# Editing a minibinder against a SAV-6107-like HEPN domain

The target is the SAV-6107-like HEPN domain-containing protein of *Rarobacter faecitabidus*.

Target sequence: MVELTQAEGAARVRPMRHVPVRRPGFDLVRRAEDELTAARSAEDAESAYIYGHLAALRYAAAVLAALGPALRRSRSKSVWVQLADRAPQFAHWAAIFEESSRTRSALEAGLAVDLSGDQVSRCLRNADEFGAEVTTFVDVLSHSGEASVPHWSRERFAS

Starting binder: MTVEEKIDKGIGIFSKYAILLNERIEELKEEGESEALIERYEKVARRHEESAKRWLDLKYKMLQ

In silico complex, binder last:
């Protein structure tokens, strides 16, 4: 039996020399993963919630890093506002974590907050699901940036 | 930004990302990545496509 090796996979030409990871935000993804692991191992509900929300913040920052520099006006806004504006596919997550950011801020300020186990579990599940989508997003952008970004997306024209 | 401009921007971003994500899934299959990793990416792709469809439906309703 003769097996014919297909050469069609070679249509995607890659440089012979490997450049170190071209995934802006990858370090933030790794840090978020570590913080989520710490949240799961936390001794109490407050620490679990704080670490879980911190992981979400780093995931959001990873998306923004992967998208590149923000417009000047956007830079003064919260990371959640910036995320929803620049990456509408994450707008649902931005709303969830912007609301929970008030709880995290109160906990860090030492205010009494009555956290249920369900609230903590939901925060960690949300951070995990958001993180999976962010990790996929950063990977996709890292492998697509040189091949097929449409020229029409540039805002070259100002009247 | 008007509501219509935000919807159009969102649809454009959804469409662009969907194309790149599906291309990446095919690359992972060609590279022989685990079925578990590919399934994770495909789940993200399905959720994304469902969200994009809802945004498109909203735009069509606005044009009526």
């Amino acid at each position: 039996m003769v097996e014919l090796t297909q050469a069609e996979g070679a249509a995607r030409v890659r440089p012979m020399r490997h450049v170190p990871v071209r995934r802006p935000g990858f370090d933030l993804v790794r840090r978020a993963e570590d913080e989520l692991t710490a949240a799961r191992s936390a001794e109490d509900a407050e620490s679990a919630y704080i670490y879980g929300h911190l992981a979400a913040l780093r995931y959001a920052a990873a998306v923004l890093a992967a998208l590149g520099p923000a417009l000047r006006r956007s830079r003064s806004k919260s990371v959640w506002v910036q995320l929803a504006d620049r990456a509408p596919q994450f707008a649902h997550w931005a709303a969830i974590f912007e609301e929970s950011s008030r709880t995290r801020s109160a906990l860090e300020a030492g205010l009494a907050v009555d956290l249920s186990g369900d609230q903590v579990s939901r925060c960690l599940r949300n951070a995990d699901e958001f993180g999976a989508e962010v990790t996929t997003f950063v990977d996709v952008l890292s492998h697509s940036g040189e091949a097929s970004v449409p020229h029409w997306s540039r805002e070259r024209f100002a009247s | 930004m008007t509501v219509e401009e935000k919807i159009d921007k969102g649809i454009g971003i959804f469409s662009k990302y969907a194309i790149l994500l599906n291309e990446r899934i095919e690359e992972l299959k060609e590279e022989g990545e685990s079925e578990a990793l590919i399934e994770r990416y495909e789940k993200v792709a399905r959720r994304h496509e469902e969200s994009a469809k809802r945004w498109l439906d909203l735009k069509y309703k606005m044009l009526q």

Every structure and binding effect described here is a computed prediction, not an experimental measurement.

## Step 1: Gly10→Met and Gly12→Ala

In the binder's first helix, Gly10 grazes target Pro88 and Gly12 makes no steady contact. Predicted binding is improved, and this becomes the current lead.

Met10 packs against Pro88, while Ala12 stays off the target. The binder shifts: its Phe14 and Trp55 leave Pro88, and its Tyr17 gains hydrogen bonds to target Thr136. Better nonpolar contact and a steadier helix are both plausible causes.

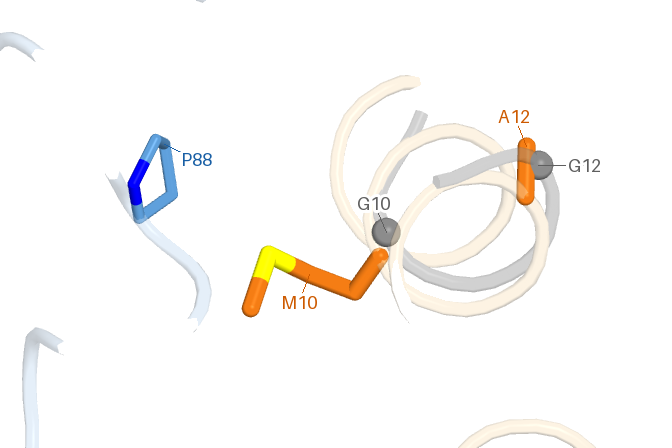
Gly10→Met and Gly12→Ala near target Pro88, with old side chains gray, new ones orange and target residues blue. Here and below, any dashes link polar atoms that lie close in one sampled model; the text follows the consensus of the predictions, so the two can differ.

## Step 2: Arg47→Tyr

Arg47, in the second helix, forms salt bridges with target Glu129 and Glu133. The variant comes out behind in the prediction.

Tyr47 instead hydrogen-bonds to the backbone of target Gln89, and binder Tyr17 loses its bonds to target Thr136. The ring may draw the binder into a poorer position.

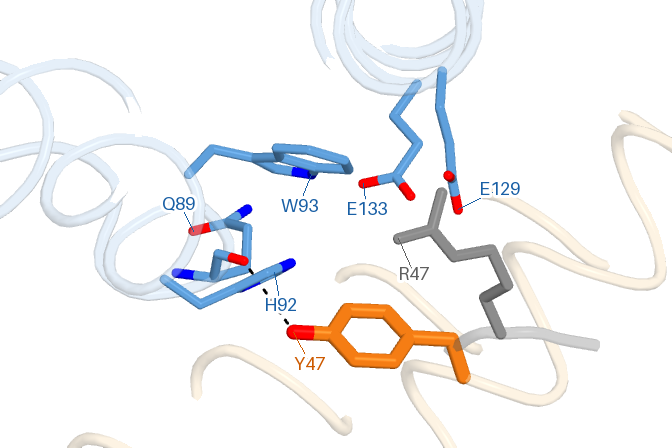
Arg47→Tyr with target Gln89, Glu129 and Glu133.

## Step 3: Ile13→Val

Ile13, in the first helix, rests against target Pro88 and Gln89. Predicted binding is essentially unchanged, so the current lead keeps isoleucine.

Valine reaches the same residues, suggesting that a slightly smaller hydrophobic side chain suffices.

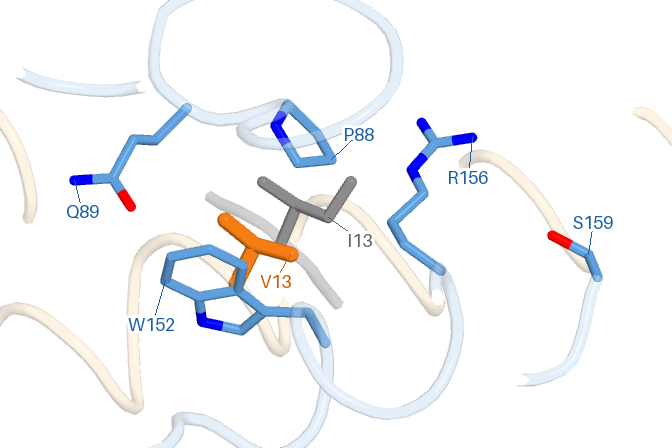
Ile13→Val beside target Pro88 and Gln89.

## Step 4: Ile13→Thr and Lys16→Ile

Ile13 covers target Pro88 and Gln89; Lys16, a turn along, has no steady partner. The pair is expected to reduce affinity.

Thr13 keeps those contacts and Ile16 finds target Trp152, but binder Tyr17's bonds to target Thr136 disappear. Threonine's hydroxyl may suit the proline ring poorly, though either edit could be responsible.

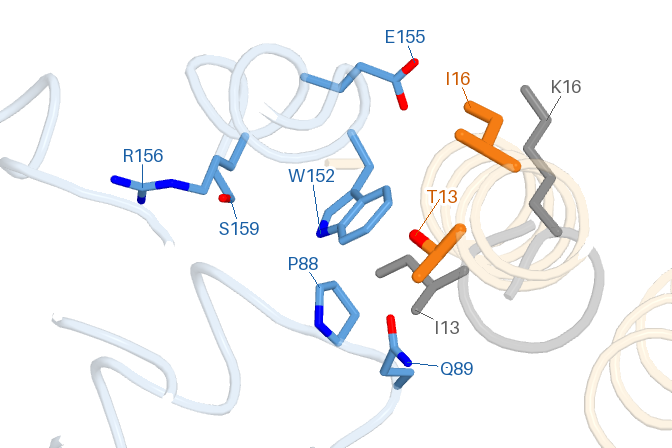
Ile13→Thr and Lys16→Ile with target Pro88, Gln89 and Trp152.

## Step 5: Val44→His

Val44, in the second helix, nestles against target Ala132, Glu133 and Thr136. Predicted affinity is much lower.

His44 touches only Glu133, and binder Tyr17 again loses its bonds to Thr136. A larger, polar ring probably cannot fit where valine sits close against the target helix.

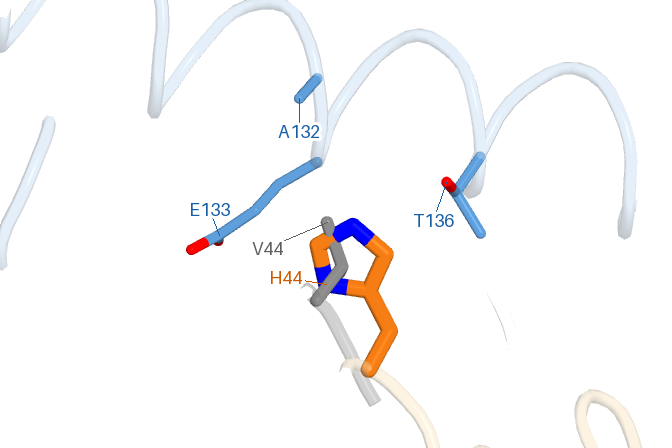
Val44→His against target Ala132, Glu133 and Thr136.

## Step 6: Met10→Ile, Arg40→Met and Arg47→Gly

Met10 lies on target Pro88. In the second helix, Arg40 touches target Ala132 and engages Asp128 through a salt bridge and a backbone hydrogen bond, while Arg47 pairs with target Glu129 and Glu133. Predicted binding is reduced.

Ile10 only brushes Pro88, Met40 retains just Ala132, and Gly47 has no steady contact. With losses at every edited site, the cost cannot be assigned to one.

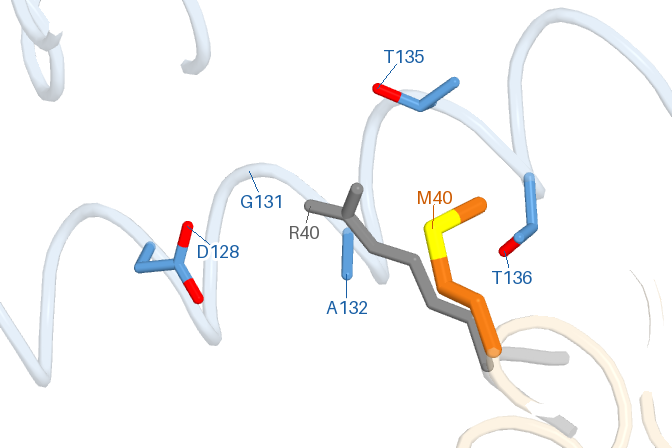
Arg40→Met with target Asp128 and Ala132.

## Step 7: Lys16→Asn

Lys16 has no lasting contact with the target. This edit is expected to enhance affinity and is carried into the current lead.

Asn16 has no steady partner either. The binder shifts and its Arg24 stops packing against target Asp139, but the contacts do not explain the gain.

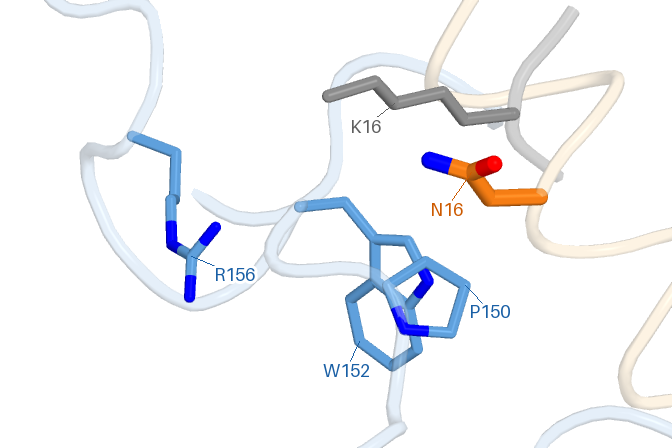
Lys16→Asn with target Pro150, Trp152 and Arg156.

## Step 8: Met1→Phe and Ile13→Thr

Met1, at the binder's tip, grazes target Ser159, and Ile13 now contacts target Pro88, Gln89 and Trp152. Predicted affinity is lower.

Phe1 has no steady partner and Thr13 keeps only Gln89. Weaker hydrophobic packing at position 13 is a likely contributor, though it is not tested alone.

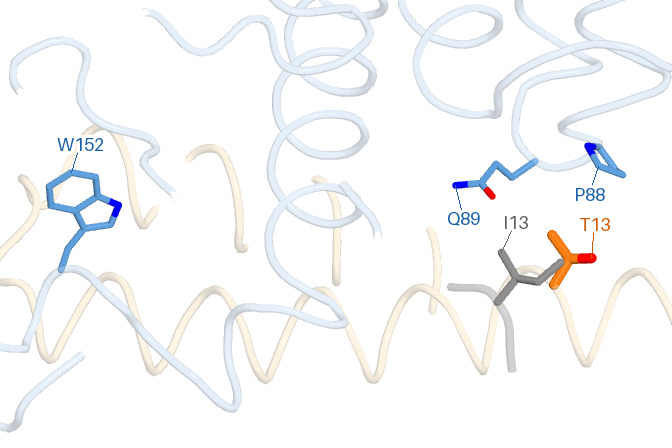
Ile13→Thr with target Pro88, Gln89 and Trp152.

## Step 9: Met10→Phe, Ile13→Pro and Glu30→Ile

Met10 and Ile13 share target Pro88, with Ile13 also reaching Gln89 and Trp152. Glu30, late in the first helix, has no steady contact. The variant falls far behind in the prediction.

Phe10 holds Pro88, Pro13 loses Gln89, and Ile30 stays clear of the target. Proline is the natural suspect: lacking a backbone NH, it could distort the helix carrying binder Tyr17, whose bonds to target Thr136 vanish.

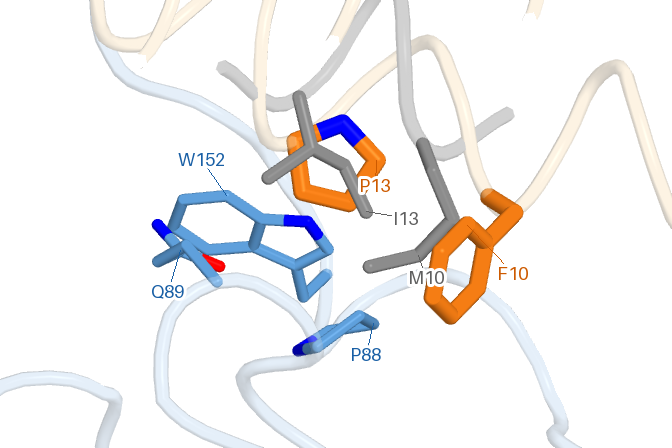
Ile13→Pro and Met10→Phe with target Pro88, Gln89 and Trp152.

## Step 10: Met1→Tyr, Glu30→Tyr and Glu31→Thr

Met1 just reaches target Ser159, and neither glutamate has a steady partner. Predicted binding is sharply reduced.

None of the replacements engages the target, yet binder Tyr17 loses its hydrogen bonds to target Thr136 and Phe137. The effect appears indirect, and local contacts do not account for it.

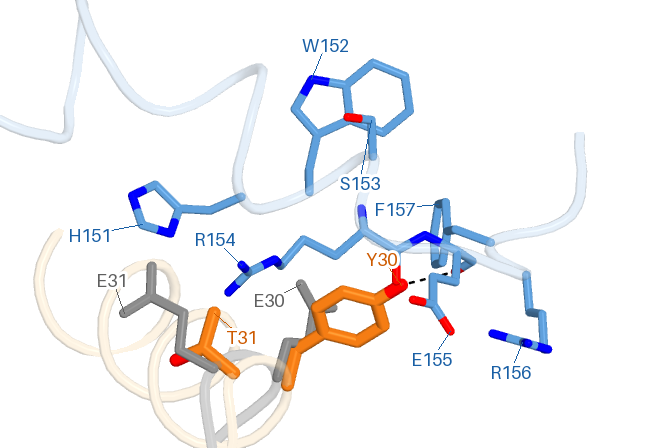
Glu30→Tyr and Glu31→Thr with target residues His151 through Phe157.

## Step 11: Glu31→Leu and Tyr41→Phe

Glu31 is off the interface. Tyr41, in the second helix, leans on target Thr136 and Asp139 and hydrogen-bonds to the latter. These edits are expected to reduce affinity greatly.

Leu31 makes no steady contact. Phe41 preserves the packing but has no hydroxyl for Asp139, a plausible cause of the drop. Binder Tyr17 and Leu21 also lose contacts with Thr136.

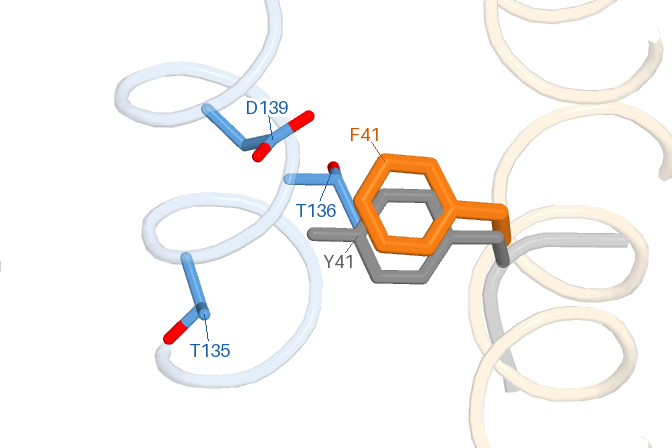
Tyr41→Phe with target Thr135, Thr136 and Asp139.

## Step 12: Leu20→Tyr and Tyr41→Phe

Leu20, in the first helix, touches target Val140, while Tyr41 packs against target Thr136 and Asp139, bonding to the aspartate. Predicted affinity is far lower.

Tyr20 trades Val140 for target Pro150 and Trp152, and Phe41 again lacks the hydrogen bond. The repeat strengthens the case for Tyr41's hydroxyl without isolating it.

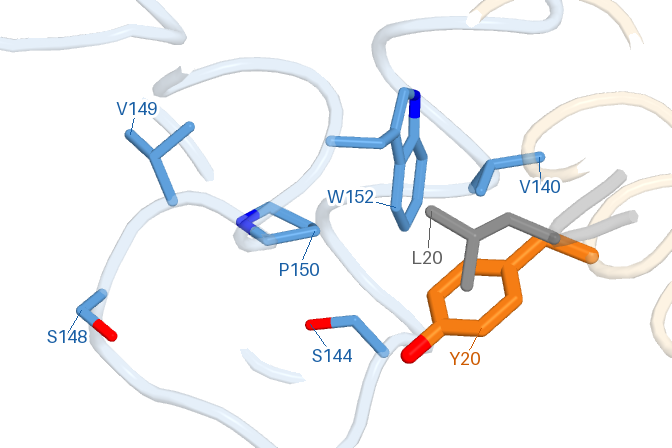
Leu20→Tyr with target Val140, Pro150 and Trp152.

## Step 13: Met1→Asn, Met10→Phe and Tyr17→Leu

Met1 skims target Ser159 and Met10 sits on Pro88. Tyr17 packs against target Phe137 and Val140, hydrogen-bonding to Thr136 and the Phe137 backbone. Predicted binding is about the same, and the current lead stays.

Asn1 has no steady contact, Phe10 keeps Pro88, and Leu17 packs against target Gln89, Phe137 and Trp152. Tyr17's hydrogen bonds thus seem replaceable in this combination, perhaps offset by the new packing.

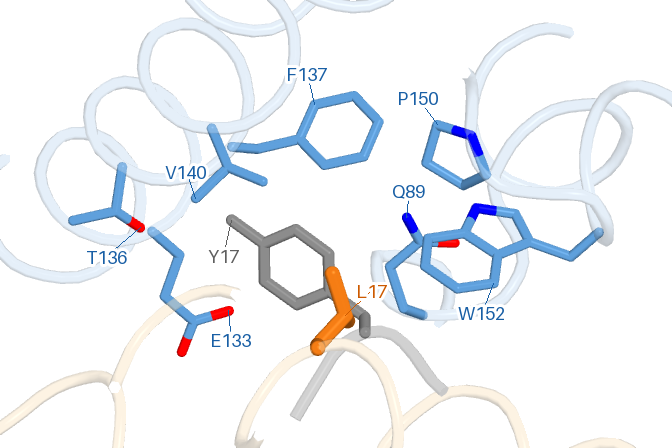
Tyr17→Leu among target Gln89, Thr136, Phe137, Val140 and Trp152.

## Step 14: Lys9→Thr, Glu31→Gln and Arg47→Gly

Lys9, in the first helix, lightly touches target Pro88 and Glu155. Glu31 has no steady partner, and Arg47 forms a salt bridge with target Glu133. The variant comes out ahead in the prediction and becomes the current lead.

None of the new residues holds a steady contact, so the gain is unexplained. Arg47's salt bridge is apparently dispensable here, suggesting that its loss alone need not explain steps 2 and 6.

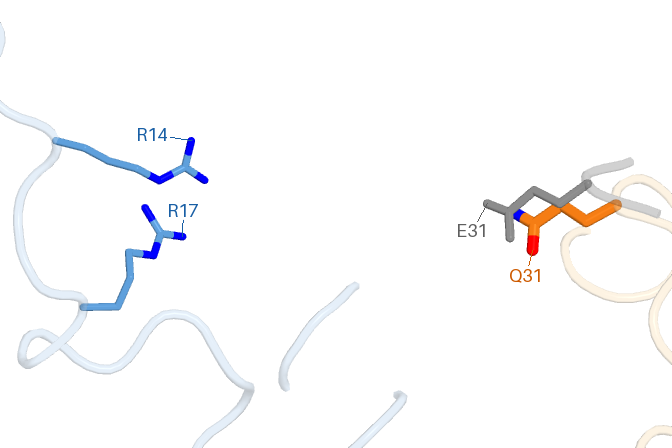
Glu31→Gln with target Arg14 and Arg17.

## Step 15: Tyr17→Phe, Ile19→Leu and Leu21→Phe

Along the first helix, Tyr17 bonds to target Thr136 and Phe137, Ile19 has no steady contact, and Leu21 packs against target Thr136 and Val140. Predicted binding is greatly reduced.

Phe17 gives up the hydrogen bonds and touches target Phe137, Leu141 and Pro150. Leu19 stays off the target, and Phe21 keeps leucine's partners. Binder Arg24 loses its hydrogen bond to target His143. Since step 13 tolerates losing Tyr17's hydroxyl, crowding by the phenylalanines may contribute.

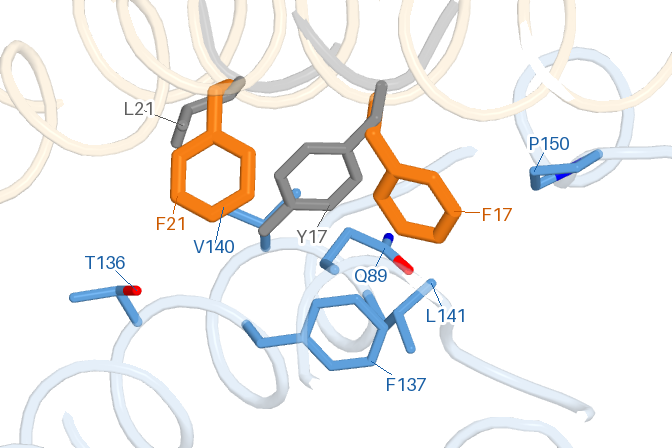
Tyr17→Phe and Leu21→Phe with target Thr136, Phe137, Val140, Leu141 and Pro150.

## Step 16: Asp8→Asn, Ile13→Thr and Leu28→Val

In the same helix, Asp8 has no steady partner, Ile13 covers target Pro88 and Gln89, and Leu28 grazes target Asp139. Predicted affinity is lower.

Asn8 and Val28 make no lasting contact. Thr13 keeps its neighbors, but binder Tyr17's bonds to target Thr136 go. Every variant with Thr13 has fallen behind, which implicates it, though always alongside other edits.

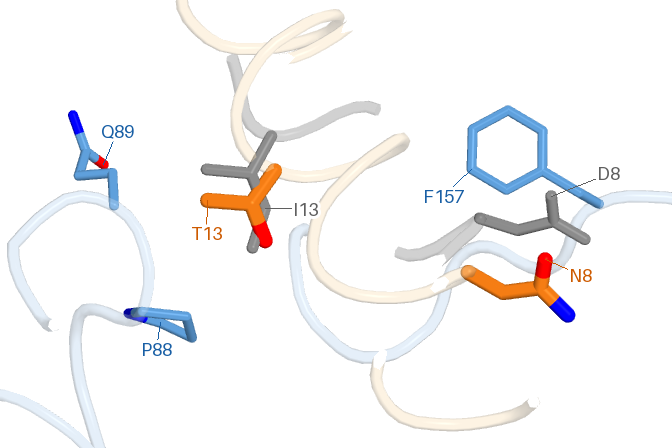
Ile13→Thr and Asp8→Asn with target Pro88, Gln89 and Phe157.

## Step 17: Leu21→Gln

Leu21 lies against target Thr136 and Val140. The edit is expected to reduce affinity severely.

No reliable bound arrangement emerges, so the new contacts are unknown. A polar amide is probably a poor match for this largely nonpolar patch.

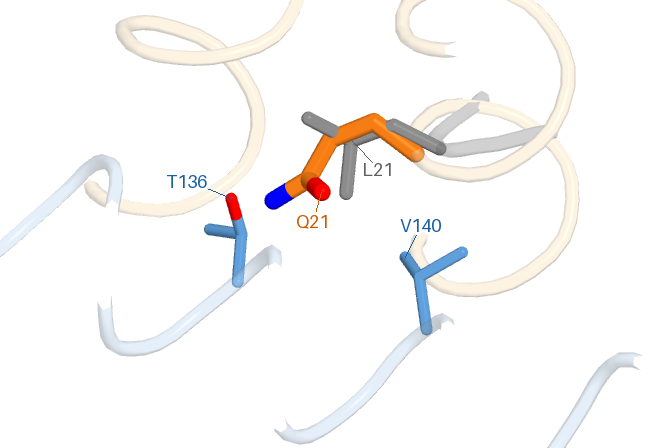
Leu21→Gln laid onto the current lead's pose, with target Thr136 and Val140.

## What this target wants from a binder

The best design comes from step 14 and carries Lys9→Thr, Gly10→Met, Gly12→Ala, Lys16→Asn, Glu31→Gln and Arg47→Gly. Its interface is confidently modelled, and its predicted affinity is far higher than the starting binder's.

Final binder: MTVEEKIDTMIAIFSNYAILLNERIEELKEQGESEALIERYEKVARGHEESAKRWLDLKYKMLQ

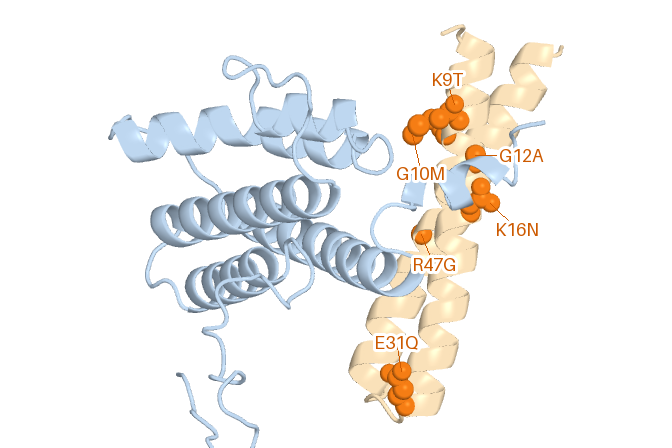
The final complex, with the target pale blue, the binder pale orange and side chains that differ from the start as orange spheres.

The predictions favor nonpolar packing along the target helix, flanked by polar contacts. Binder Leu21 and Val44 have the clearest support, covering target Ala132, Glu133, Thr136 and Val140 with aliphatic side chains. Binder Leu20 adds to the Val140 contact. At the target's Pro88–Gln89 loop, the binder presents hydrophobic Met10, Ile13 and Phe14, with valine also acceptable at 13.

Among polar contacts, the predictions favor keeping binder Tyr41's hydroxyl for target Asp139. Binder Tyr17 bonds to target Thr136 and Phe137, although leucine is tolerated in one combination. Binder Arg24 meets target Asp139 and His143, Arg40 meets target Asp128, and His48 meets target Gln89, but none is tested alone. Binder position 47 needs no salt bridge.

The predictions disfavor glutamine at binder position 21, histidine at 44 and tyrosine at 47. On evidence from combined edits only, they also argue against threonine or proline at 13 and phenylalanine at 41.